The target is an anti-sigma factor antagonist from Sporomusaceae.

Target sequence: MEVNKVGEITVVTILTRVDANSAKAVETKMSELLSGGTKKIVCNFSQNEYISSAGLRVFLSVLKTMRKSGGSIALCSLRPQVSEVFDMAGFIPLFTICDTADEAIQQLS

Starting nanobody, numbered sequentially along the chain: QVQLQESGGGLVQAGGSLRLSCAASGGTSSLKMMAWFRQAPGKAREFAAGIDLAIEYLDYEDSVKGRFTISRDNAKNTMYLQMNSLKPEDTAVYYCAATGTLDIDLWDRESGYDYWGKGTQVTVSS

Computed backbone of the complex, before any changes:
């Protein structure tokens, strides 16, 4: 999972598949970023083709942590099938969701 | 109207276990969140554990993590709270709560829930 910085914003490129096996790796990486003091995160879903309920729980946990700490998270480039999974879970109105990483970076700036 | 009925409370010695049940009826397909709150004598009603009904995201108040486990039986519209390693400070009336609104900022707050049971007493003796 790649991590890059743009100014004060941390951009994380999400794995192609976030399933029950890989959701733990995503959780661990996000926890490391948050404990390290990261306040602004963009999650780039451009390469993500699949997310399980375990993966959704990780992102919900991250959102909750960010809101308690005063940080911000935005998601971007969700493919239609992944966007539908978020929608079915009722998560679309919970997250800031943008079409592109540049738009998400702008939103958090 | 959604109705919630708690059961399973009682008297238990410290270190013991209890399992609470919350049976939901009436309009339950609209529910998004369910939770357990508790009210100790002379204190405000406070969040203990909650569950998002779509993906079963579980959340626990820090003092109960590792000791309490929330679960659900979808076929029976029943939520459970397994309480292990009980302490005297766990003595409280335990309330089941539910809402049809998914609001992550309010789900650990009393104001986030529209429907409430009448409560069940849990008493933990030392």
């Amino acid at each position: 999972m790649e991590v890059n910085k743009v100014g004060e914003i941390t951009v994380v490129t999400i794995l192609t598949r976030v399933d029950a096996n890989s959701a733990k790796a995503v959780e661990t990486k996000m926890s490391e970023l948050l404990s390290g003091g990261t306040k602004k995160i963009v999650c780039n879903f451009s390469q993500n083709e699949y997310i399980s309920s375990a993966g959704l729980r990780v992102f919900l946990s991250v959102l909750k942590t960010m809101r308690k700490s005063g940080g911000s998270i935005a998601l971007c480039s969700l493919r239609p099938q992944v966007s539908e999974v978020f929608d079915m879970a009722g998560f679309i109105p919970l997250f800031t969701i943008c079409d592109t990483a540049d738009e998400a970076i702008q939103q958090l700036s | 109207q959604v109705q919630l009925q708690e059961s399973g409370g009682g008297l238990v010695q410290a270190g013991g276990s209890l399992r609470l049940s919350c049976a939901a009826s009436g309009g339950t397909s609209s529910l998004k969140m369910m939770a357990w709150f508790r009210q100790a004598p002379g204190k405000a009603r406070e969040f203990a554990a909650g569950i998002d009904l779509a993906i079963e995201y579980l959340d626990y108040e820090d003092s109960v993590k590792g000791r309490f486990t929330i679960s659900r039986d979808n076929a029976k519209n029943t939520m459970y709270l397994q309480m292990n390693s009980l302490k005297p400070e766990d003595t409280a009336v335990y309330y089941c709560a539910a809402t049809g609104t998914l609001d992550i900022d309010l789900w650990d707050r009393e104001s986030g829930y529209d429907y409430w049971g009448k409560g069940t007493q849990v008493t933990v003796s030392s």

All structures and effects on binding described here come from evaluating computer-built interfaces, and none has been measured.

## Trial 1: Position 104

Ile104Gln is predicted to be deleterious. In the starting design, which is the first template, this CDR3 isoleucine lies against the target's helical residues Leu60, Leu63, Lys64 and Arg67. A polar amide probably suits that largely nonpolar surface less well, though the variant has no reliable pose to inspect.

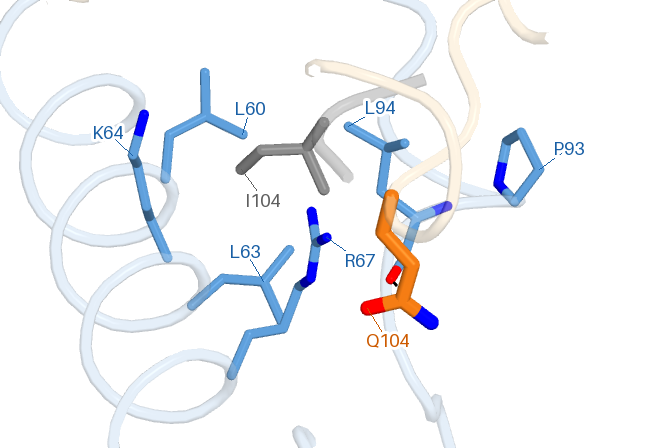
Ile104Gln near target Leu60, Leu63, Lys64 and Arg67, with the old side chain gray, the new one orange and target residues blue. Dashes in these pictures mark polar contacts in a single prediction; the text goes by what most predictions agree on, which may be fewer bonds.

## Trial 2: Positions 57, 59 and 104

With Tyr57Asn + Asp59Asn + Ile104Val, the modelled interaction gets much weaker. In the template's CDR2, Tyr57 rests on target Arg57, Leu60 and Ser61, while Asp59 forms a salt bridge with target Lys64. The variant gives up the ring, the charge and some CDR3 bulk together, and cannot be placed with confidence.

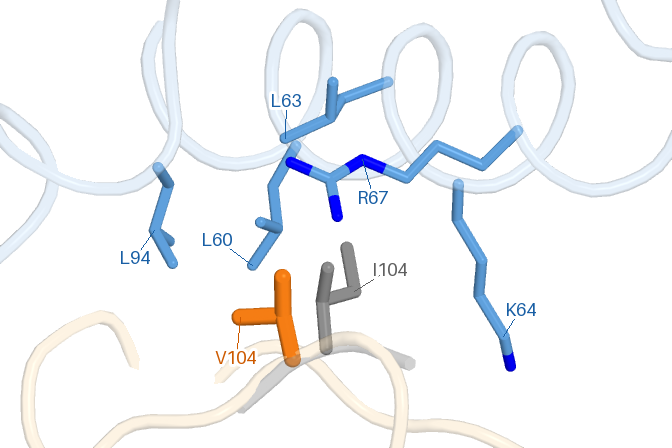
Ile104Val, overlaid on the template's pose, near target Leu60, Leu63, Lys64 and Arg67.

## Trial 3: Positions 56 and 105

The Glu56Arg + Asp105Trp variant is expected to be a weaker binder. The binder's Glu56 only grazes target Arg57, but its Asp105 makes a salt bridge with target Arg67. No dependable pose emerges. Removing acids from beside these arginines, and adding a like charge, plausibly spoils the electrostatic match.

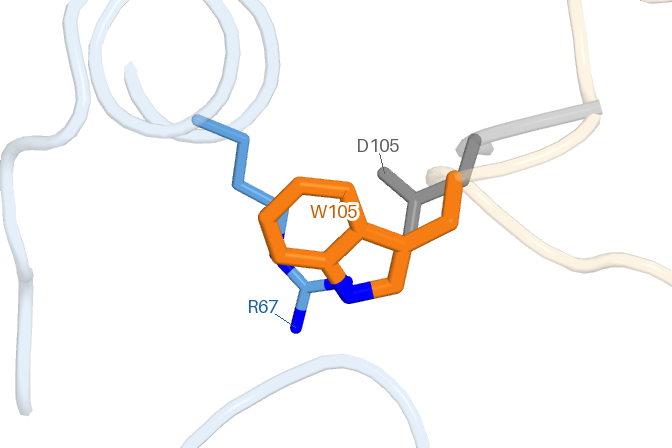
Asp105Trp beside target Arg67.

## Trial 4: Position 55

Ile55Val is predicted to be beneficial, and the variant becomes the template. Like isoleucine, this CDR2 valine packs against target Leu56, Arg57 and Phe91 and makes a backbone hydrogen bond to Arg57. The unchanged contacts do not explain the gain, although a smaller branched side chain may fit more easily.

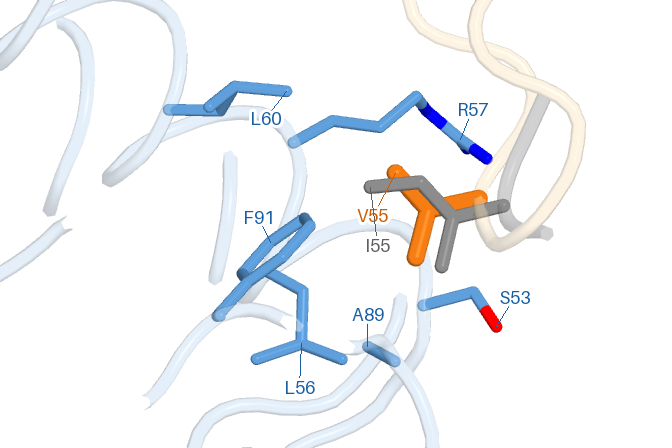
Ile55Val among target Leu56, Arg57 and Phe91.

## Trial 5: Position 104

On the Val55 template, Ile104Gln makes the modelled interaction weaker. Isoleucine covers target Leu60, Leu63 and Lys64, whereas glutamine sits against Arg67 and Leu94, with a backbone hydrogen bond to Arg67. The new contacts apparently fail to repay the lost hydrophobic packing.

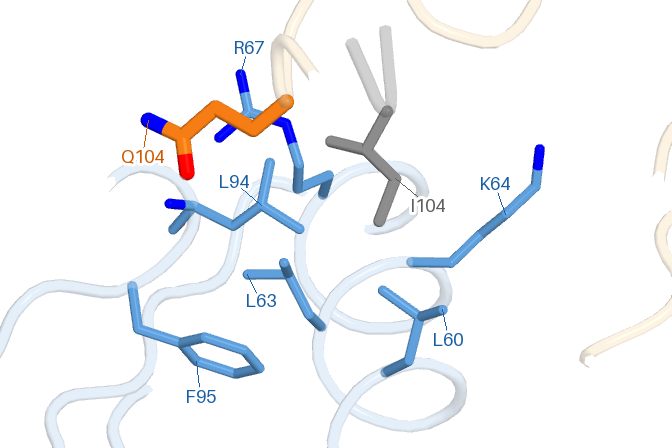
Ile104Gln with target Leu60, Leu63, Lys64, Arg67 and Leu94.

## Trial 6: Positions 57 and 104

Tyr57Gln + Ile104Arg is predicted to be strongly deleterious. Both of the binder's original side chains pack on the target helix around Leu60, and the variant has no trustworthy pose. Losing the ring may matter, as may bringing a positive charge close to target Lys64 and Arg67.

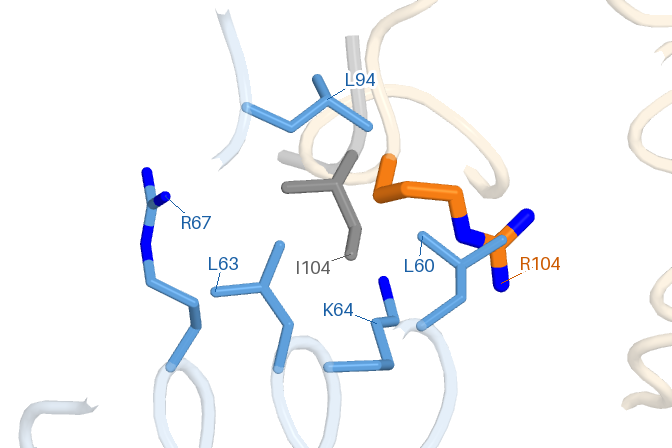
Ile104Arg, superimposed on the template's pose, near target Leu60, Lys64 and Arg67.

## Trial 7: Position 106

Leu106Gly is expected to give a weaker binder. Neither side chain at this CDR3 position touches the target consistently, and the binder's Tyr57 even gains contact with target Lys64. The contacts leave the result unexplained; glycine may alter the loop's shape or flexibility.

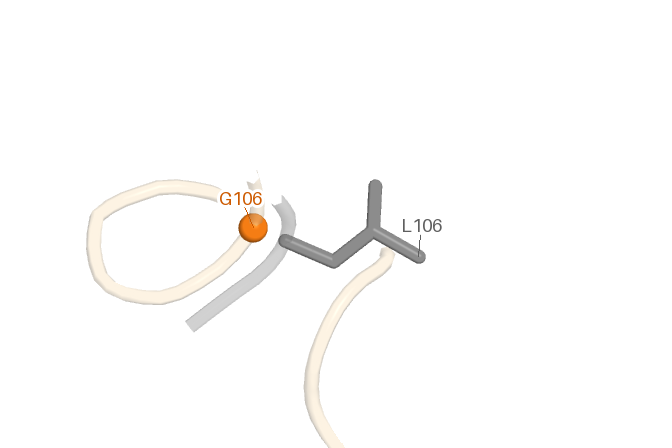
Leu106Gly, with no target residue close enough to be drawn.

## Trial 8: Positions 104 and 105

The modelled interaction gets far weaker with Ile104Asp + Asp105Tyr. The pair puts a charge where isoleucine meets target Leu60, Leu63 and Lys64, and removes the acid that pairs with target Arg67. With no credible pose the explanation is tentative, but shifting the acid one position along does not seem to preserve its role.

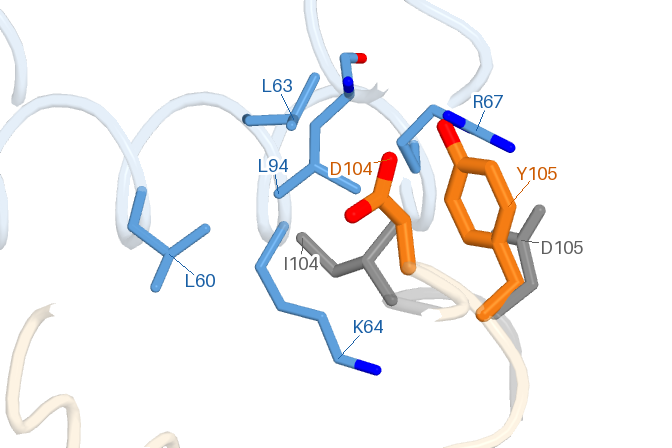
Ile104Asp + Asp105Tyr, laid onto the template's pose, near target Leu60, Leu63, Lys64 and Arg67.

## Trial 9: Positions 57, 59 and 104

Tyr57Val + Asp59Ser + Ile104Lys is expected to produce a much weaker binder. The template's Asp59 only brushes target Lys64, so the likelier costs are the lost packing of Tyr57 and Ile104 and a new lysine facing a basic surface. The pose is too uncertain to separate these possibilities.

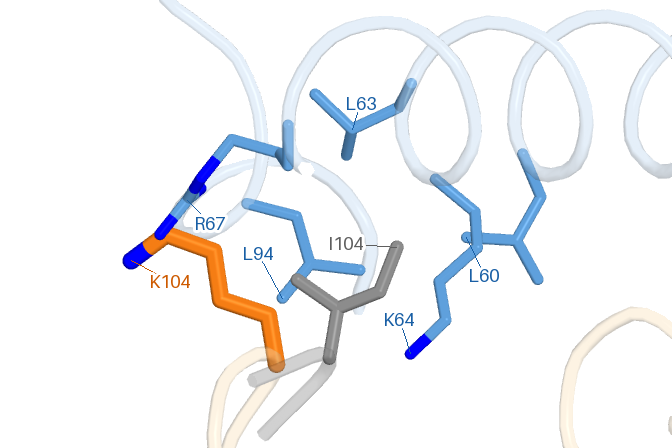
Ile104Lys, placed on the template's pose, near target Leu60, Lys64 and Arg67.

## Trial 10: Positions 102 and 105

Leu102Val + Asp105Asn is predicted to be deleterious. In CDR3, Leu102 reaches target Phe91 and Leu94, but the shorter valine keeps only Leu94. Neutral Asn105 scarcely touches target Arg67, so that salt bridge disappears. The binder's Asp52 gains contact with Phe91, while its Trp107 leaves target Lys64. Either substitution could account for the decline.

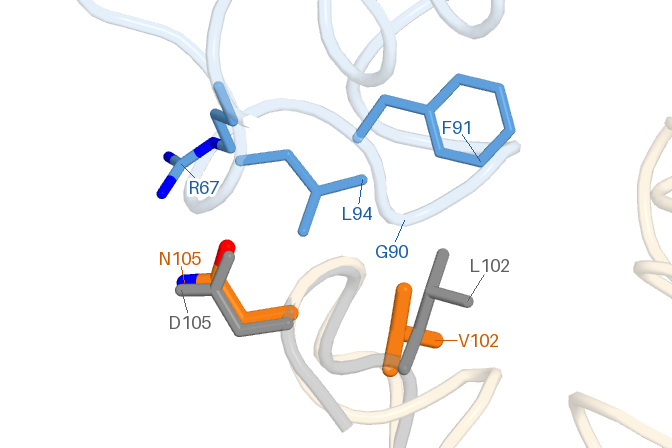
Leu102Val + Asp105Asn with target Arg67, Phe91 and Leu94.

## Trial 11: Position 55

Val55Gln weakens the modelled interaction. Glutamine retains the backbone hydrogen bond to target Arg57 but loses the packing on Leu56, Arg57 and Phe91. Nearby contacts rearrange: the binder's Glu56 and Leu58 gain some, while its Ala54, Tyr57 and Leu102 lose some. This site appears to need nonpolar packing as well as the hydrogen bond.

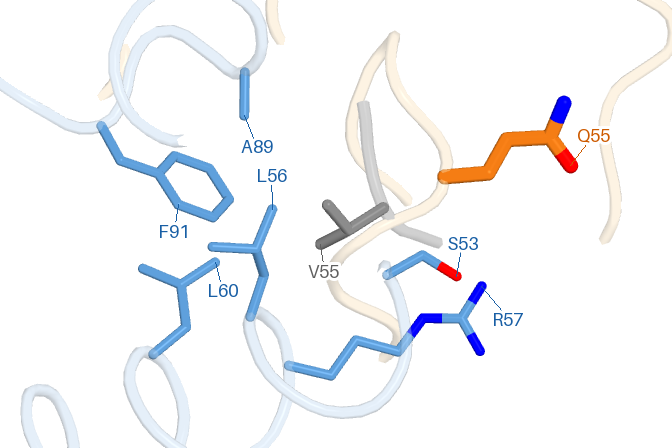
Val55Gln near target Leu56, Arg57 and Phe91.

## Trial 12: Position 55

The Val55Phe variant is expected to be a far weaker binder, and it has no reliable pose. Hydrophobicity alone therefore seems insufficient. Since valine also outperforms isoleucine, the space between target Leu56, Arg57 and Phe91 is probably too tight for an aromatic ring.

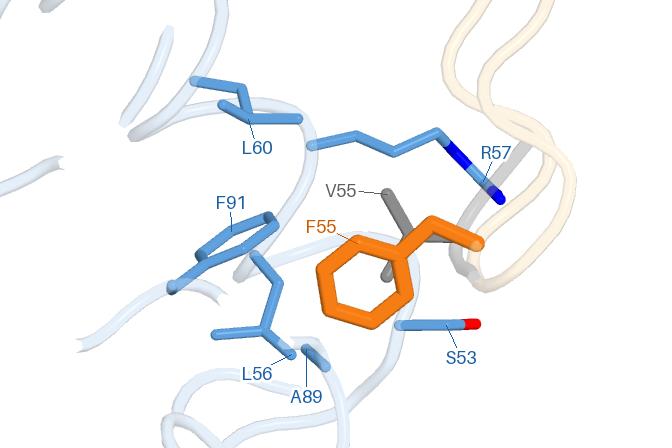
Val55Phe with target Leu56, Arg57 and Phe91.

## Trial 13: Positions 57 and 102

With Tyr57Pro + Leu102Phe, the modelled interaction gets weaker. Phe102 keeps target Phe91 and Leu94 and also reaches Leu60. Pro57, however, trades tyrosine's packing for a backbone hydrogen bond to target Arg57, and the binder's Val55 loses both its hydrogen bond and its packing with that arginine. The disturbance in CDR2 may outweigh any benefit of phenylalanine, which is not tested alone.

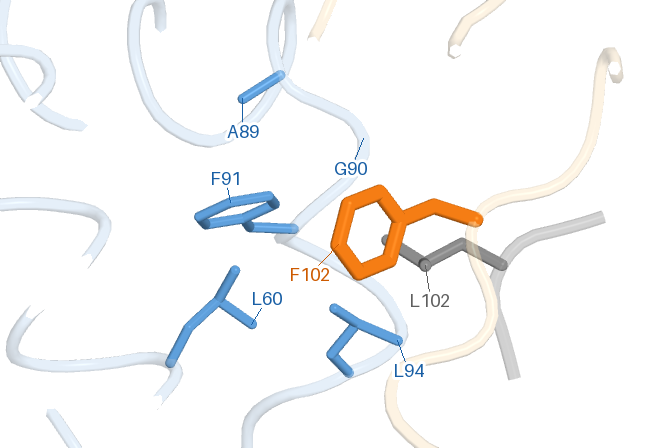
Leu102Phe among target Leu60, Phe91 and Leu94.

## Trial 14: Position 52

Asp52Glu is predicted to be highly beneficial and is carried into the template. In CDR2, aspartate touches target Leu60, while glutamate, longer by one methylene, also reaches Phe91. Elsewhere, the binder's Asp108 gains a salt bridge with target Lys64. As the charge is unchanged, the gain probably reflects better reach across the hydrophobic patch, helped by that new ion pair.

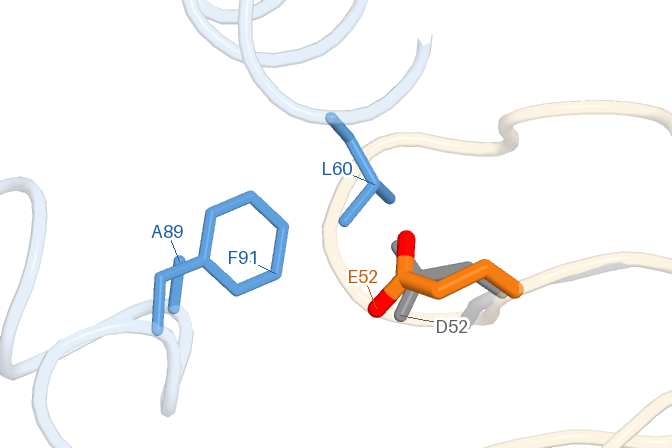
Asp52Glu beside target Leu60, Ala89 and Phe91.

## Trial 15: Position 104

On the Glu52 template, Ile104Gln is expected to yield a weaker binder. Glutamine keeps target Leu63 and Arg67, loses Lys64, and both packs on Leu94 and hydrogen-bonds to its backbone. The binder's Ala54 also picks up target Phe91. The added contacts do not explain the decline; partly burying an amide may cost more than they return.

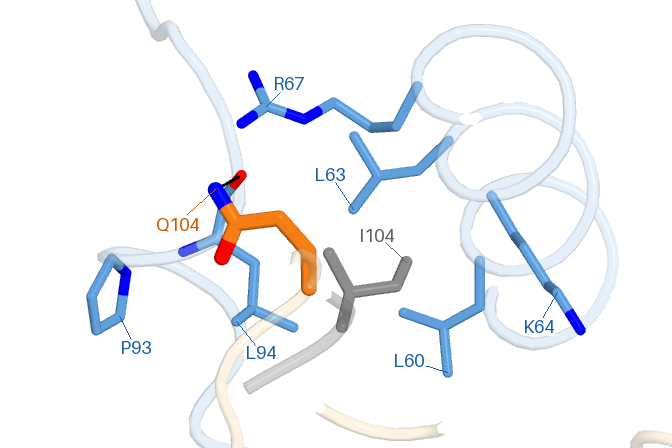
Ile104Gln near target Leu63, Lys64, Arg67 and Leu94.

## Trial 16: Positions 33 and 52

Met33Ala + Glu52Val makes the modelled interaction weaker. Position 33, in CDR1, has no persistent target contact with either side chain. Val52 keeps target Leu60 but not Phe91. The binder's Trp107 also leaves Leu60, and its Asp108 loses the salt bridge to target Lys64. These losses probably outweigh a new contact between binder Tyr57 and target Arg57.

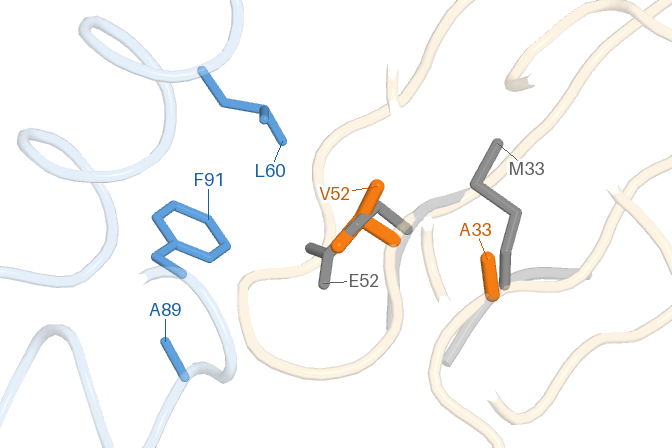
Met33Ala + Glu52Val, with target Leu60, Ala89 and Phe91.

## Trial 17: Positions 104 and 106

Ile104Gln + Leu106Gly is expected to give a stronger binder, and both substitutions enter the template. Gln104 leaves isoleucine's site against target Leu63 and Lys64. It now packs on Leu94, makes backbone hydrogen bonds with Arg67 and Pro93, and hydrogen-bonds to Thr96 and the backbone of Phe95. Gly106 only skims Arg67.

The binder's Asp105 loses its salt bridge, but its Trp107 gains target Leu94, its Tyr57 gains target Arg57, and its framework Asp62 pairs with target Lys68. Each substitution alone is predicted to be deleterious, although Leu106Gly is tested alone only on an earlier template. Glycine may let CDR3 adopt a shape in which glutamine finds polar partners.

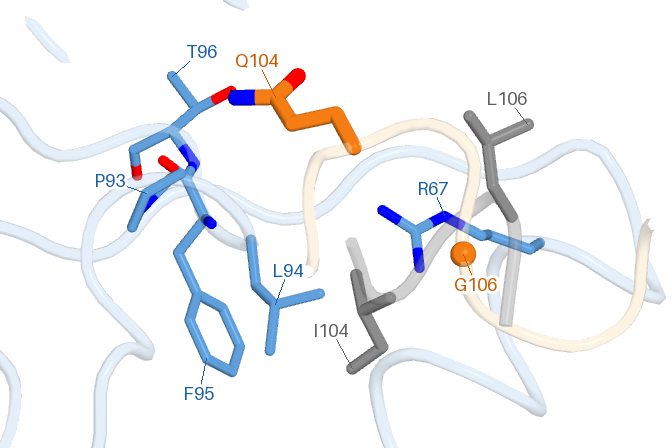
Ile104Gln + Leu106Gly, with the old binder laid onto the new pose, near target Arg67, Pro93, Leu94, Phe95 and Thr96.

## Trial 18: Positions 32, 57 and 59

Lys32Leu + Tyr57His + Asp59Tyr is predicted to be severely deleterious. The template's CDR1 Lys32 lies lightly against target Met88, Ala89 and Gly90. Its Tyr57 covers target Arg57, Leu60 and Ser61, and its Asp59 forms a salt bridge with Lys64. The variant cannot be positioned reliably, but the CDR2 substitutions are the likelier cause because they disturb firmer contacts.

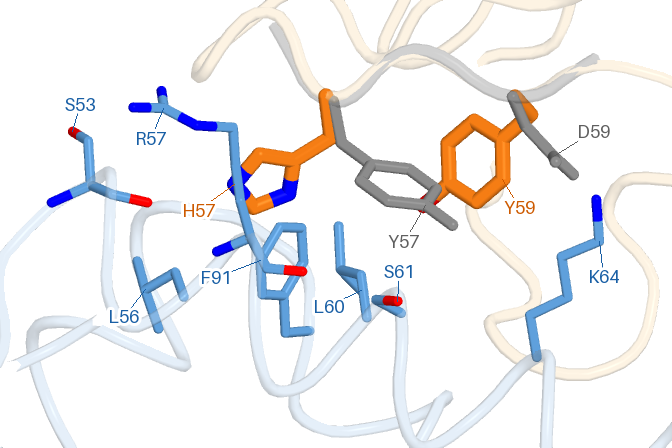
Tyr57His + Asp59Tyr, overlaid on the template's pose, near target Arg57, Leu60, Ser61 and Lys64.

## Trial 19: Positions 33, 52 and 56

With Met33Ala + Glu52Val + Glu56Asp, the modelled interaction gets stronger, and all three are kept. Ala33 has no steady target contact, and Asp56, like glutamate, only grazes target Arg57. Unlike in trial 16, Val52 holds both target Leu60 and Phe91. The binder's Leu102 regains Phe91, while Gln104 loses its Leu94 packing and its hydrogen bond to Phe95. A nonpolar residue at 52 may suit this setting, but both the template and position 56 differ from trial 16, so no single substitution can take the credit.

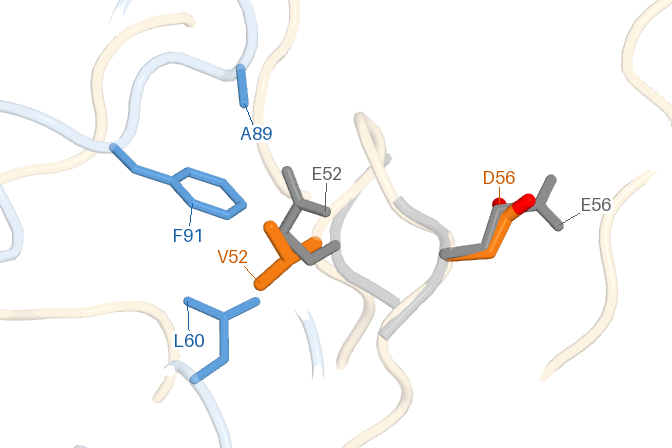
Glu52Val + Glu56Asp, with target Leu60, Ala89 and Phe91.

## The final design

The best design overall carries Met33Ala + Asp52Val + Ile55Val + Glu56Asp + Ile104Gln + Leu106Gly. It has a confidently modelled interface and is expected to be a much stronger binder than the starting nanobody.

Final sequence: QVQLQESGGGLVQAGGSLRLSCAASGGTSSLKAMAWFRQAPGKAREFAAGIVLAVDYLDYEDSVKGRFTISRDNAKNTMYLQMNSLKPEDTAVYYCAATGTLDQDGWDRESGYDYWGKGTQVTVSS

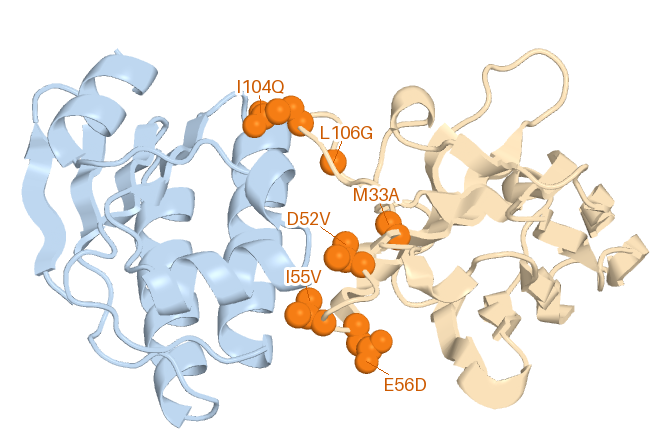
The whole final complex, with the target pale blue, the binder pale orange and side chains that differ from the start as orange spheres.

## What the target wants

The predictions favor covering the target's hydrophobic patch of Leu56, Leu60, Leu63, Phe91 and Leu94 with well-sized side chains from CDR2 and CDR3. Binder position 55 does best with a small, branched, nonpolar residue, its backbone hydrogen-bonded to target Arg57. Position 52 does well when it touches both Leu60 and Phe91, as glutamate or, in the final setting, valine. Leu102 and Trp107 complete the cover. Tyr57 looks worth keeping, since every variant replacing it fares worse, though always alongside other substitutions.

Along the basic edge, the models favor acids: binder Asp59, Glu61 and Asp108 pair with target Lys64, and binder Asp62 with target Lys68. Target Arg67 is held by a salt bridge from Asp105 in earlier templates and by backbone hydrogen bonds from positions 104 and 105 in the final design. Position 104 favors isoleucine while 106 is leucine, and glutamine helps only in company with Gly106.

The predictions argue against glutamine or an aromatic ring at binder position 55. Less directly, because the evidence comes from combined substitutions, they also argue against charged residues at 104 and against removing the acids that face the target's lysines and arginines.